# Swapping residues on a minibinder for ribonuclease VapC

The target is ribonuclease VapC from Sphingomonas.

Target sequence: MIYCDASLIVALLVEETRSGVAAAWIERQRQNDLVISRWVTTEVASAFAMKHRMGVLSRDRHDLAAEAWRRTALGMAIVEVEAADFDRAGTLVDAGPRGLRASDALHVAIAQRRGFALATLDKGMIEGARAVDVMVAAIGDT

Starting minibinder, the first reference: MSRSSESVKKLIKLRDNLLEEFPDSPDYMKIVFKVTRLIWRELDNGDESAIEELKKLVKKFREKRR

The predicted pose of the binder on its target:
């Protein structure tokens, strides 16, 4: 199982610099190998809303991305977030690599608990995952 | 953008039809991402080949279901 974070999902649904490498990677995957948490769904919605408020996305492009995400998320496997994931995330930000954000540490903690590989475009999350031996999917050059 | 508006509407209709026909496809997520990128390309560049590309995808999935 491969745990997908919000940065990967946003790049798949909104055109940006990393969209090409994200698209190439997803083409090689099996849908049944991919998993998200419910927190990822909140983060993706937040990212789309923020991009619209900032004028990066028109209403039409926002609605296109949001509808595409809704359809995708319905078919994705869900891993439940547990209280222990928040405790582990706290430990990771306290003792982990410089610059690991709280939200990044939560994803690393979930992937670590379940033995999932982590698929992300976020360099801080990649570094944090590798520091605790969480396997990171090879999405383009890192 | 106005020239590509009709092409985008066609792509959206084809997307919706394909997804409604194959809700349990093992490729469902890839279809959604691929069609979304095709619609983005049509919005940006007016690449009318995107409709033909999606029609080929629809035909491929219908043949596989049989």
């Amino acid at each position: 199982m491969i745990y997908c974070d919000a940065s990967l999902i946003v790049a798949l649904l909104v055109e940006e610099t990393r969209s090409g490498v994200a698209a190439a990677w997803i083409e090689r995957q099996r849908q049944n190998d991919l998993v998200i948490s419910r927190w990822v769904t909140t983060e993706v919605a937040s990212a789309f809303a923020m991009k619209h408020r900032m004028g990066v996305l028109s209403r039409d492009r926002h609605d296109l991305a949001a509808e595409a995400w809704r359809r995708t998320a319905l078919g994705m496997a869900i891993v439940e977030v547990e209280a222990a994931d928040f405790d582990r995330a706290g430990t990771l930000v306290d003792a982990g690599p410089r610059g690991l954000r709280a939200s990044d540490a939560l994803h690393v903690a979930i992937a670590q608990r379940r033995g999932f590989a982590l698929a992300t475009l976020d360099k801080g999350m990649i570094e944090g995952a590798r520091a605790v031996d969480v396997m990171v999917a090879a999405i383009g050059d890192t | 953008m106005s020239r590509s508006s009709e092409s985008v509407k066609k792509l959206i209709k084809l997307r919706d039809n394909l997804l409604e026909e194959f809700p349990d496809s093992p490729d469902y997520m890839k279809i959604v991402f691929k069609v979304t990128r095709l619609i983005w390309r049509e919005l940006d560049n007016g690449d009318e080949s995107a409709i033909e590309e999606l029609k080929k995808l629809v035909k491929k999935f219908r043949e596989k279901r049989r």

Every structure and every binding outcome described here is computed; none has been measured.

## Isoleucine for Arg15, aspartate for Trp40

Is a design with isoleucine in place of Arg15 and aspartate in place of Trp40 likely to be harmful to binding?

Yes, it is predicted to be harmful, so the reference stays as it is. Arg15, on the binder's first helix, sits near the target's Arg71, a like charge, and Ile15 makes no steady contact. Trp40, on the second helix, hydrogen-bonds to the backbone of the target's Leu13 and packs against Val14, Glu15, Leu57, Arg61 and Leu64. Asp40 keeps only a salt bridge with Arg61. Losing that broad aromatic surface probably costs more than the new charge pair returns, though the two swaps are not tested apart.

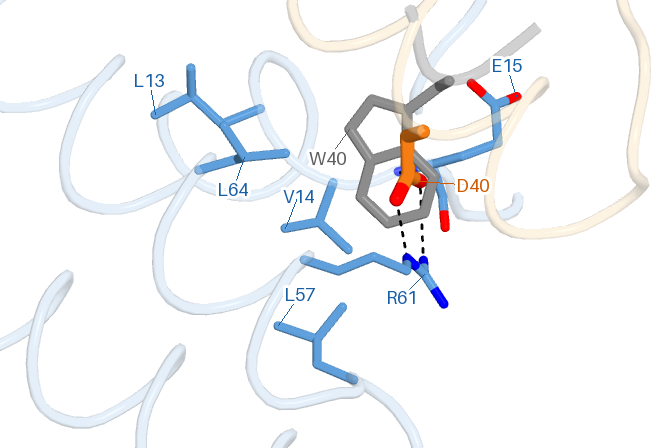
Aspartate in place of Trp40, with the old side chain in gray, the new one in orange, and the target's Leu13, Val14, Glu15, Leu57, Arg61 and Leu64 in blue. Only one of the repeated predictions is pictured each time, with dashes for its possible hydrogen bonds; the text follows the consensus of the predictions, so the two can differ.

## Histidine for Arg15, isoleucine for Tyr28

Does a design with histidine in place of Arg15 and isoleucine in place of Tyr28 hold the target more firmly than the reference does?

No, less firmly, by prediction, and neither swap is kept. His15 makes only slight contact with the target's Arg71. Tyr28, on the second helix, starts with a backbone hydrogen bond to the target's Gln31 and packing against Arg71; Ile28 keeps little more than a brush with Gln31. The lost aromatic contact with Arg71 is a plausible reason, but the swaps come as a pair.

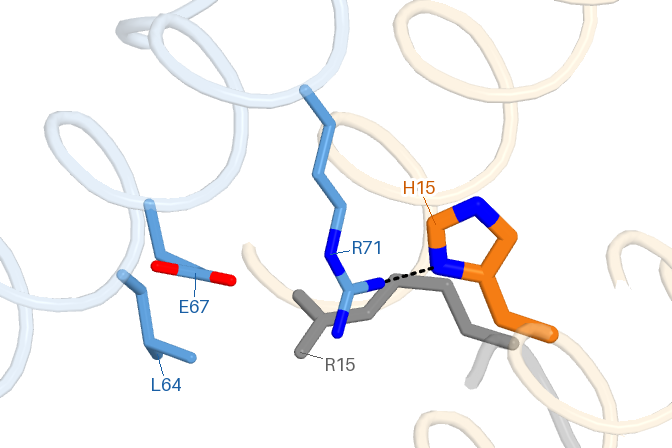
Histidine in place of Arg15, near the target's Leu64, Glu67 and Arg71.

## Valine for Met29, methionine for Leu43

Should we expect valine in place of Met29 and methionine in place of Leu43 to leave binding intact, or to change it?

To change it for the better, according to the prediction, and both swaps carry forward into the reference. Met29, on the second helix, packs against the target's Ile26, Gln31, Leu34 and Thr72. The smaller Val29 lets go of Ile26 and Leu34, reaches Gly75, and keeps its backbone hydrogen bond to Gln31. Further along the helix, Leu43 touches Arg61, while Met43 touches both Arg61 and Leu64. Met43's extra nonpolar contact may help, but the gain can't be divided between the two.

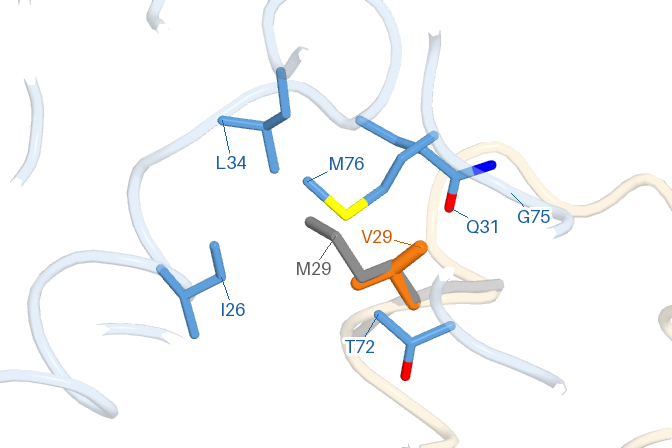
Valine in place of Met29, near the target's Ile26, Gln31, Leu34, Thr72, Gly75 and Met76.

## Alanine for Arg15, aspartate for Glu20

True or false: relative to the reference, alanine in place of Arg15 and aspartate in place of Glu20 favor binding to the target?

True, as predicted, and both swaps join the reference. Ala15 touches nothing steadily, but it removes a positive charge that sat near the target's Arg71. On the same helix, Glu20 has no steady contact, whereas Asp20 forms a salt bridge with Arg71. Tyr28 also gains a hydrogen bond to Arg71. In exchange, Val29 loses its packing on Thr72 and Arg37 its salt bridge with Glu15. A better charge match around Arg71 is the likely reason, with the credit shared.

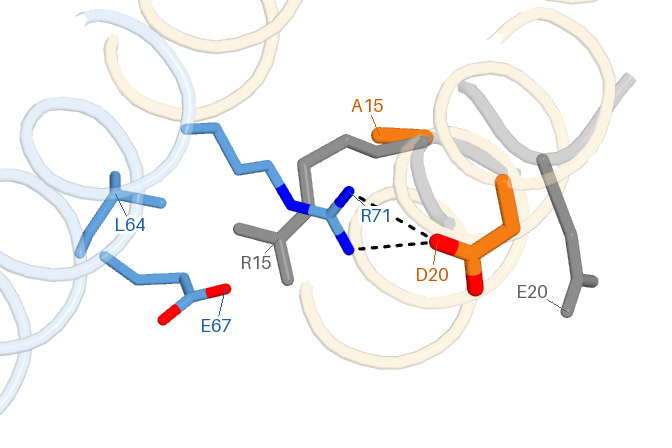
Alanine in place of Arg15 and aspartate in place of Glu20, near the target's Leu64, Glu67 and Arg71.

## Phenylalanine for Leu19, tyrosine for Phe33

What is the net effect on binding when the reference takes phenylalanine in place of Leu19 and tyrosine in place of Phe33?

A net loss, in the prediction, so the reference is unchanged. Leu19, on the first helix, packs against the target's Arg71, and Phe19 does too. Phe33, on the second helix, lies against Leu12, Leu13, Ile26 and Thr72. Tyr33 shifts to Ala23, Ile26 and Glu27, with a hydrogen bond to Glu27. Giving up nonpolar contact with the two leucines may hurt, but this pair alone can't show which swap matters.

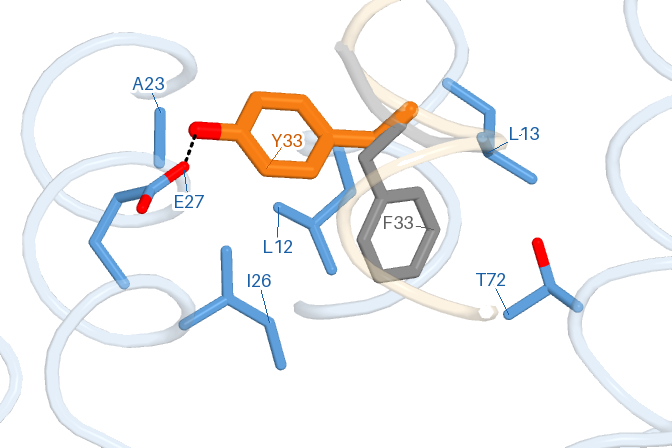
Tyrosine in place of Phe33, near the target's Leu12, Leu13, Ala23, Ile26, Glu27 and Thr72.

## Phenylalanine for Leu19

Up, down or flat: where does predicted binding go with phenylalanine in place of Leu19 and nothing else altered?

Down, so Leu19 stays. This swap is therefore enough by itself to weaken predicted binding, while the separate effect of Tyr33 in the previous design remains unknown. The contacts don't explain the drop: Phe19 still packs against the target's Arg71, and Val29 even picks up Thr72.

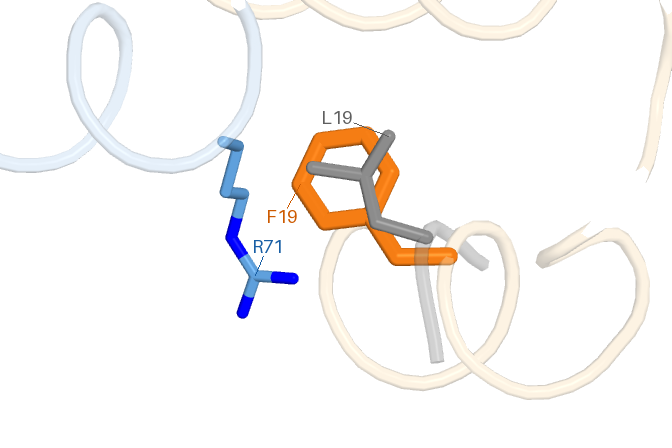
Phenylalanine in place of Leu19, near the target's Arg71.

## Glutamine for Tyr28, aspartate for Arg37

Is a design with glutamine in place of Tyr28 and aspartate in place of Arg37 likely to be harmful to binding?

Yes, likely harmful, on the computed evidence, and the reference holds. Gln28 keeps the backbone hydrogen bond to the target's Gln31, but both the hydrogen bond to Arg71 and the packing against it disappear. Arg37, on the same helix, packs against Ala23, and Asp37 has no steady contact. Losing the aromatic ring beside Arg71 is a likely contributor, though the share due to Asp37 is unknown.

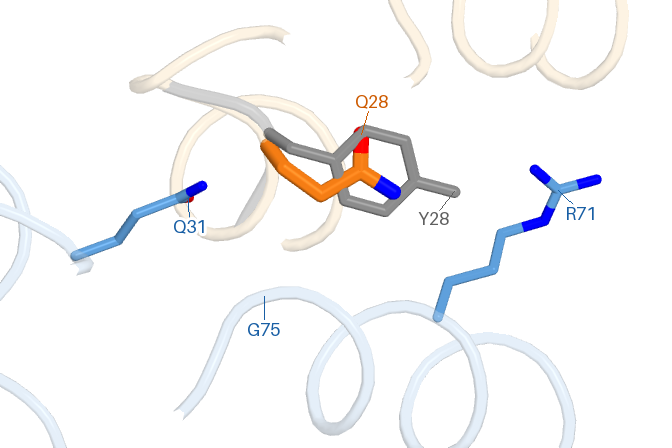
Glutamine in place of Tyr28, near the target's Gln31, Arg71 and Gly75.

## Isoleucine for Leu19, glutamate for Val29

Does the target stay more firmly bound, by prediction, with isoleucine in place of Leu19 and glutamate in place of Val29?

No, far less firmly, and neither swap is kept. Ile19 still packs against the target's Arg71. Glu29 touches Gln31, Thr72 and Met76, but its backbone hydrogen bond to Gln31 is gone. Around Arg71, the salt bridge from Asp20 and the hydrogen bond from Tyr28 vanish as well, even though Arg37 regains a salt bridge with Glu15. A charged side chain probably sits poorly where Val29 makes nonpolar contact, but Ile19 may share the blame.

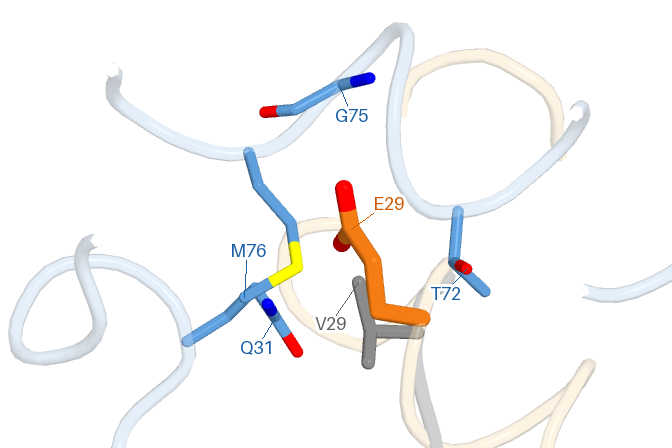
Glutamate in place of Val29, near the target's Gln31, Thr72, Gly75 and Met76.

## Phenylalanine for Tyr28, phenylalanine for Ile39

Should we expect phenylalanine in place of both Tyr28 and Ile39 to leave binding intact, or to change it?

To change it much for the worse, the prediction says, so both original residues remain. Phe28 keeps the backbone hydrogen bond to the target's Gln31 and the packing on Arg71, losing only the hydrogen bond to Arg71 that needs tyrosine's hydroxyl. Phe39, on the same helix, still packs against Leu64, as Ile39 does. So small a change in contacts doesn't account for so large a drop, and the pair leaves open which swap is responsible.

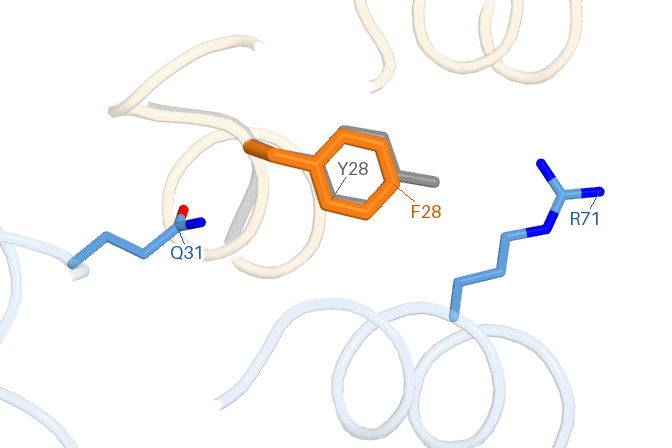
Phenylalanine in place of Tyr28, near the target's Gln31 and Arg71.

## Alanine for Val29, glutamine for Arg37

True or false: relative to the reference, alanine in place of Val29 and glutamine in place of Arg37 favor binding?

False; the pair is predicted to disfavor it, and the reference stands. Ala29 keeps the backbone hydrogen bond to the target's Gln31 but no longer packs on Gly75. Gln37 gives up Ala23 for a hydrogen bond to the backbone of Leu12. Tyr28 also loses its hydrogen bond to Arg71. Alanine's smaller nonpolar surface may be part of the cause, but the two swaps are not separated.

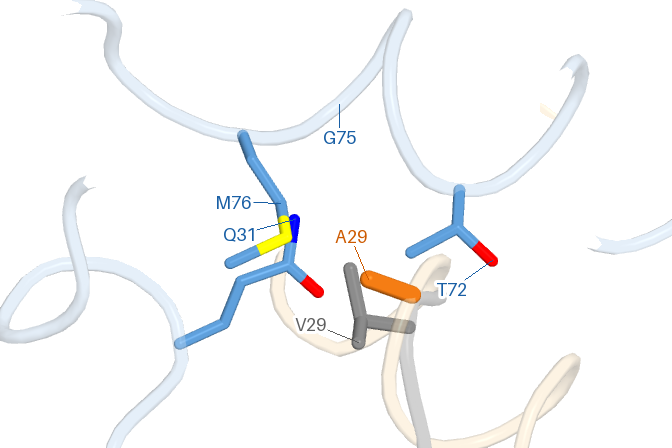
Alanine in place of Val29, near the target's Gln31, Thr72, Gly75 and Met76.

## Aspartate for Leu19, leucine for Lys34

What is the net effect on binding when the reference takes aspartate in place of Leu19 and leucine in place of Lys34?

A large net loss, by prediction, and neither swap is adopted. Asp19 has no steady contact with the target, so the packing on Arg71 goes, and neighboring Asp20 loses its salt bridge there too. Lys34, on the second helix, only grazes the target's Glu27 in the reference; Leu34 packs on it but can't offer a positive charge. The losses around Arg71 look the more telling, though that is an inference from a paired change.

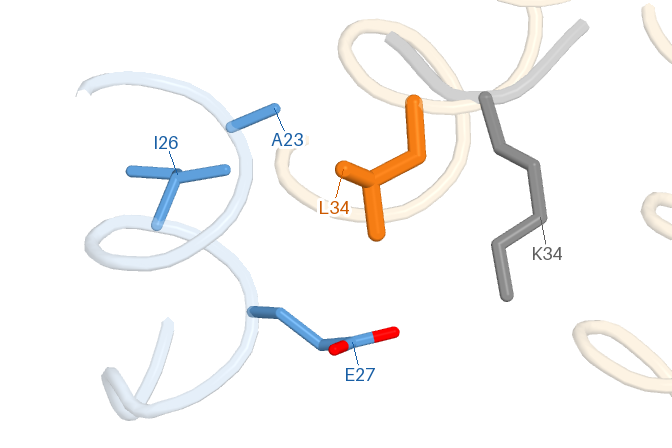
Leucine in place of Lys34, near the target's Ala23, Ile26 and Glu27.

## Valine for Phe33

Up, down or flat: where does predicted binding go with valine in place of Phe33?

Up, and Val33 becomes part of the reference. The credit is its own, as nothing else changes. Phe33 packs against the target's Leu12, Leu13, Ile26 and Thr72, while Val33 keeps only Leu12. Elsewhere, Val29 gains Ile26 and Met76, and Ser25, in the loop between the helices, gains a backbone hydrogen bond to Gln31. Perhaps the smaller side chain lets its neighbors settle closer, which would offset the contacts it gives up.

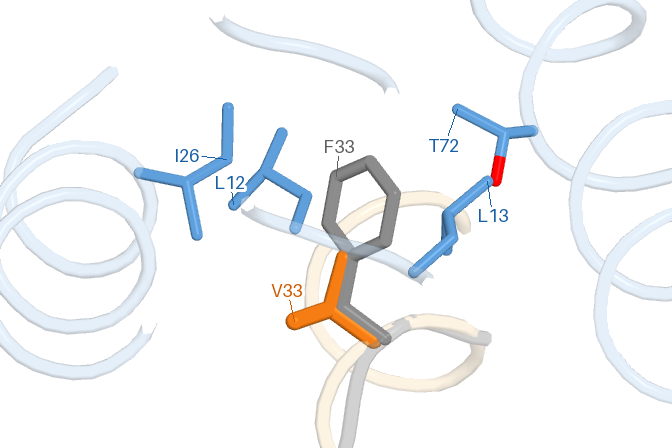
Valine in place of Phe33, near the target's Leu12, Leu13, Ile26 and Thr72.

## Valine for Ile39, asparagine for Asp44

Is a design with valine in place of Ile39 and asparagine in place of Asp44 likely to be harmful to binding?

No, it is likely neutral, on prediction, and the reference is left alone. Val39 packs against the target's Leu64 just as Ile39 does. Asp44, near the end of the second helix, has a salt bridge with Arg61, which Asn44 replaces with a hydrogen bond. Arg37's salt bridge with Glu15 is lost, with no visible penalty overall.

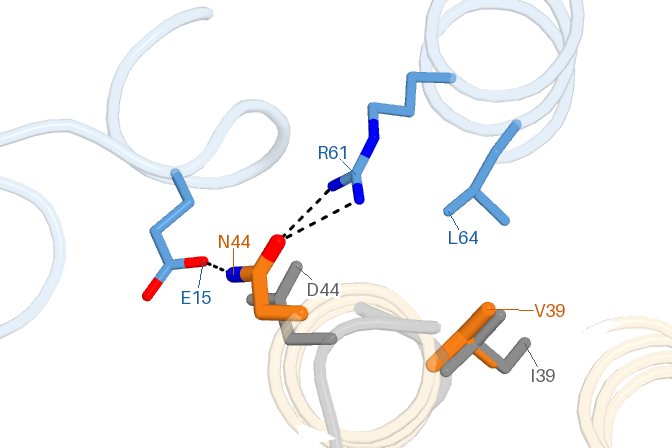
Valine in place of Ile39 and asparagine in place of Asp44, near the target's Glu15, Arg61 and Leu64.

## Asparagine for Asp44

Does asparagine in place of Asp44, on its own, leave the target bound more firmly than the reference does?

No, just as firmly, according to the prediction, so Asp44 stays. Asn44 again trades the salt bridge with the target's Arg61 for a hydrogen bond. A polar partner for Arg61 seems to be enough here, with or without a full charge.

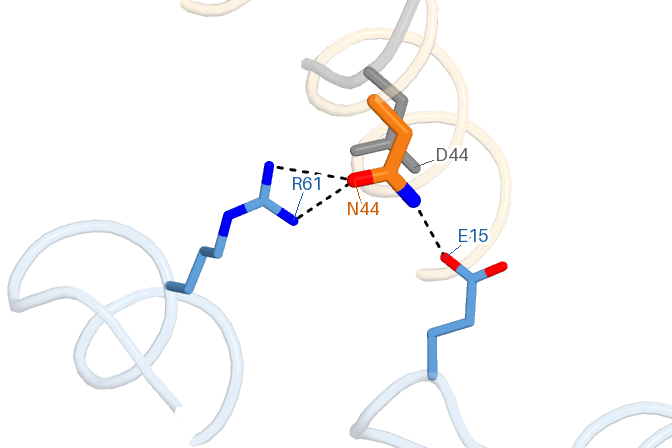
Asparagine in place of Asp44, near the target's Glu15 and Arg61.

## Asparagine for Asp44, alanine for Arg65

Should we expect asparagine in place of Asp44 and alanine in place of Arg65 to leave binding intact, or to change it?

To leave it intact, as far as the prediction can tell, and the reference doesn't move. Asn44 hydrogen-bonds to the target's Arg61 as before. Arg65, on the third helix, has no steady contact with the target, and neither does Ala65, which fits the flat result.

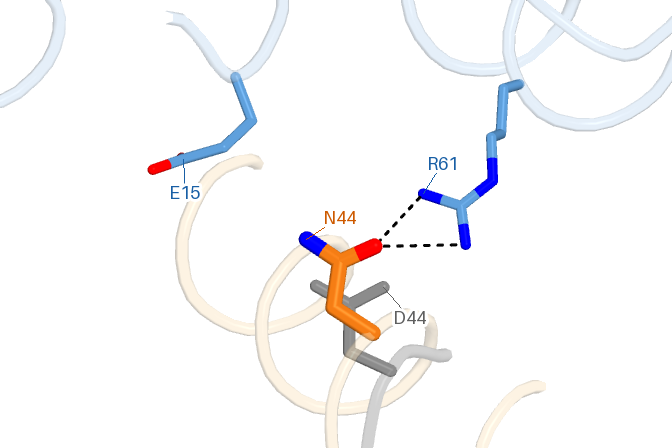
Asparagine in place of Asp44, near the target's Glu15 and Arg61.

## Phenylalanine for Val33, glutamate for Trp40

True or false: relative to the reference, phenylalanine in place of Val33 and glutamate in place of Trp40 favor binding to the target?

False; they are predicted to disfavor it, and both are set aside. Phe33 recovers Leu12, Leu13, Ile26 and Thr72. Glu40 keeps contact with Arg61 but loses the hydrogen bond to Leu13's backbone and the packing on Val14 and Leu57, and it places a negative charge near the target's Glu15. That repulsion and the missing aromatic surface are likely costs, although restoring Phe33 may add its own.

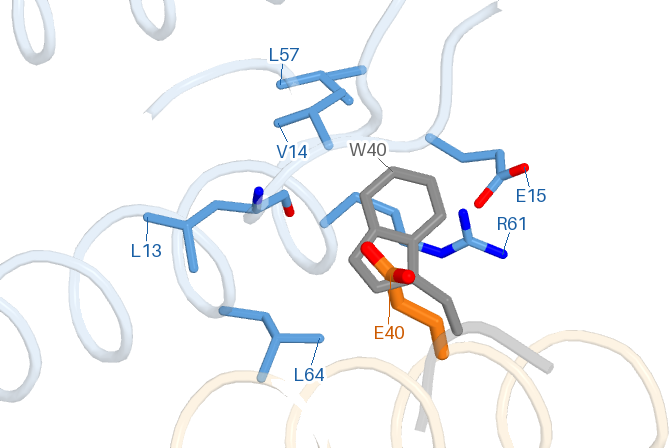
Glutamate in place of Trp40, near the target's Leu13, Val14, Glu15, Leu57, Arg61 and Leu64.

## Which design leads at the end?

The reference with Ala15, Asp20, Val29, Val33 and Met43 does. It is predicted to bind far better than the starting minibinder.

Final sequence: MSRSSESVKKLIKLADNLLDEFPDSPDYVKIVVKVTRLIWREMDNGDESAIEELKKLVKKFREKRR

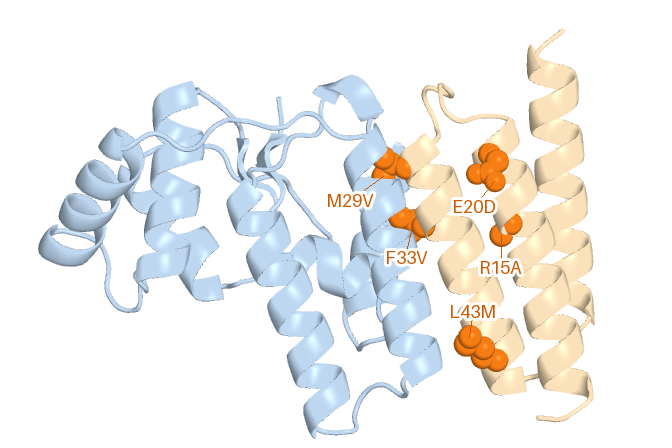
The whole final complex, with the target in pale blue, the binder in pale orange, and the side chains that differ from the start as orange spheres.

## What does this target want from a binder?

The predictions favor a second helix that carries most of the interface, with the first helix helping at the target's Arg71. That arginine favors negative charge and an aromatic neighbor: Asp20 and Asp16 form salt bridges with it, and Tyr28 packs on it. Every replacement tried for Tyr28 does worse, though always alongside another swap. Leu19 is best left as leucine; phenylalanine alone is enough to weaken predicted binding.

At position 29, facing Gln31 and Gly75, a modest nonpolar side chain looks best. Valine appears in the better designs, while alanine and especially glutamate appear in worse ones, each in a pair. At position 33, valine beats phenylalanine on its own evidence, so more contacts don't always mean stronger predicted binding.

Near Leu13, Val14 and Leu57, the predictions favor keeping the broad, aromatic Trp40; both acidic replacements come in weaker designs. Lys34 and Arg37 suit the acidic Glu27 and Glu15, and the designs that replace them fare worse, again only in pairs. Position 39 tolerates valine against Leu64, but phenylalanine there belongs to a much weaker pair. Position 44 is forgiving: aspartate and asparagine both satisfy Arg61.

What to avoid, then, is positive charge beside Arg71, negative charge beside Glu15, and a charged side chain at position 29.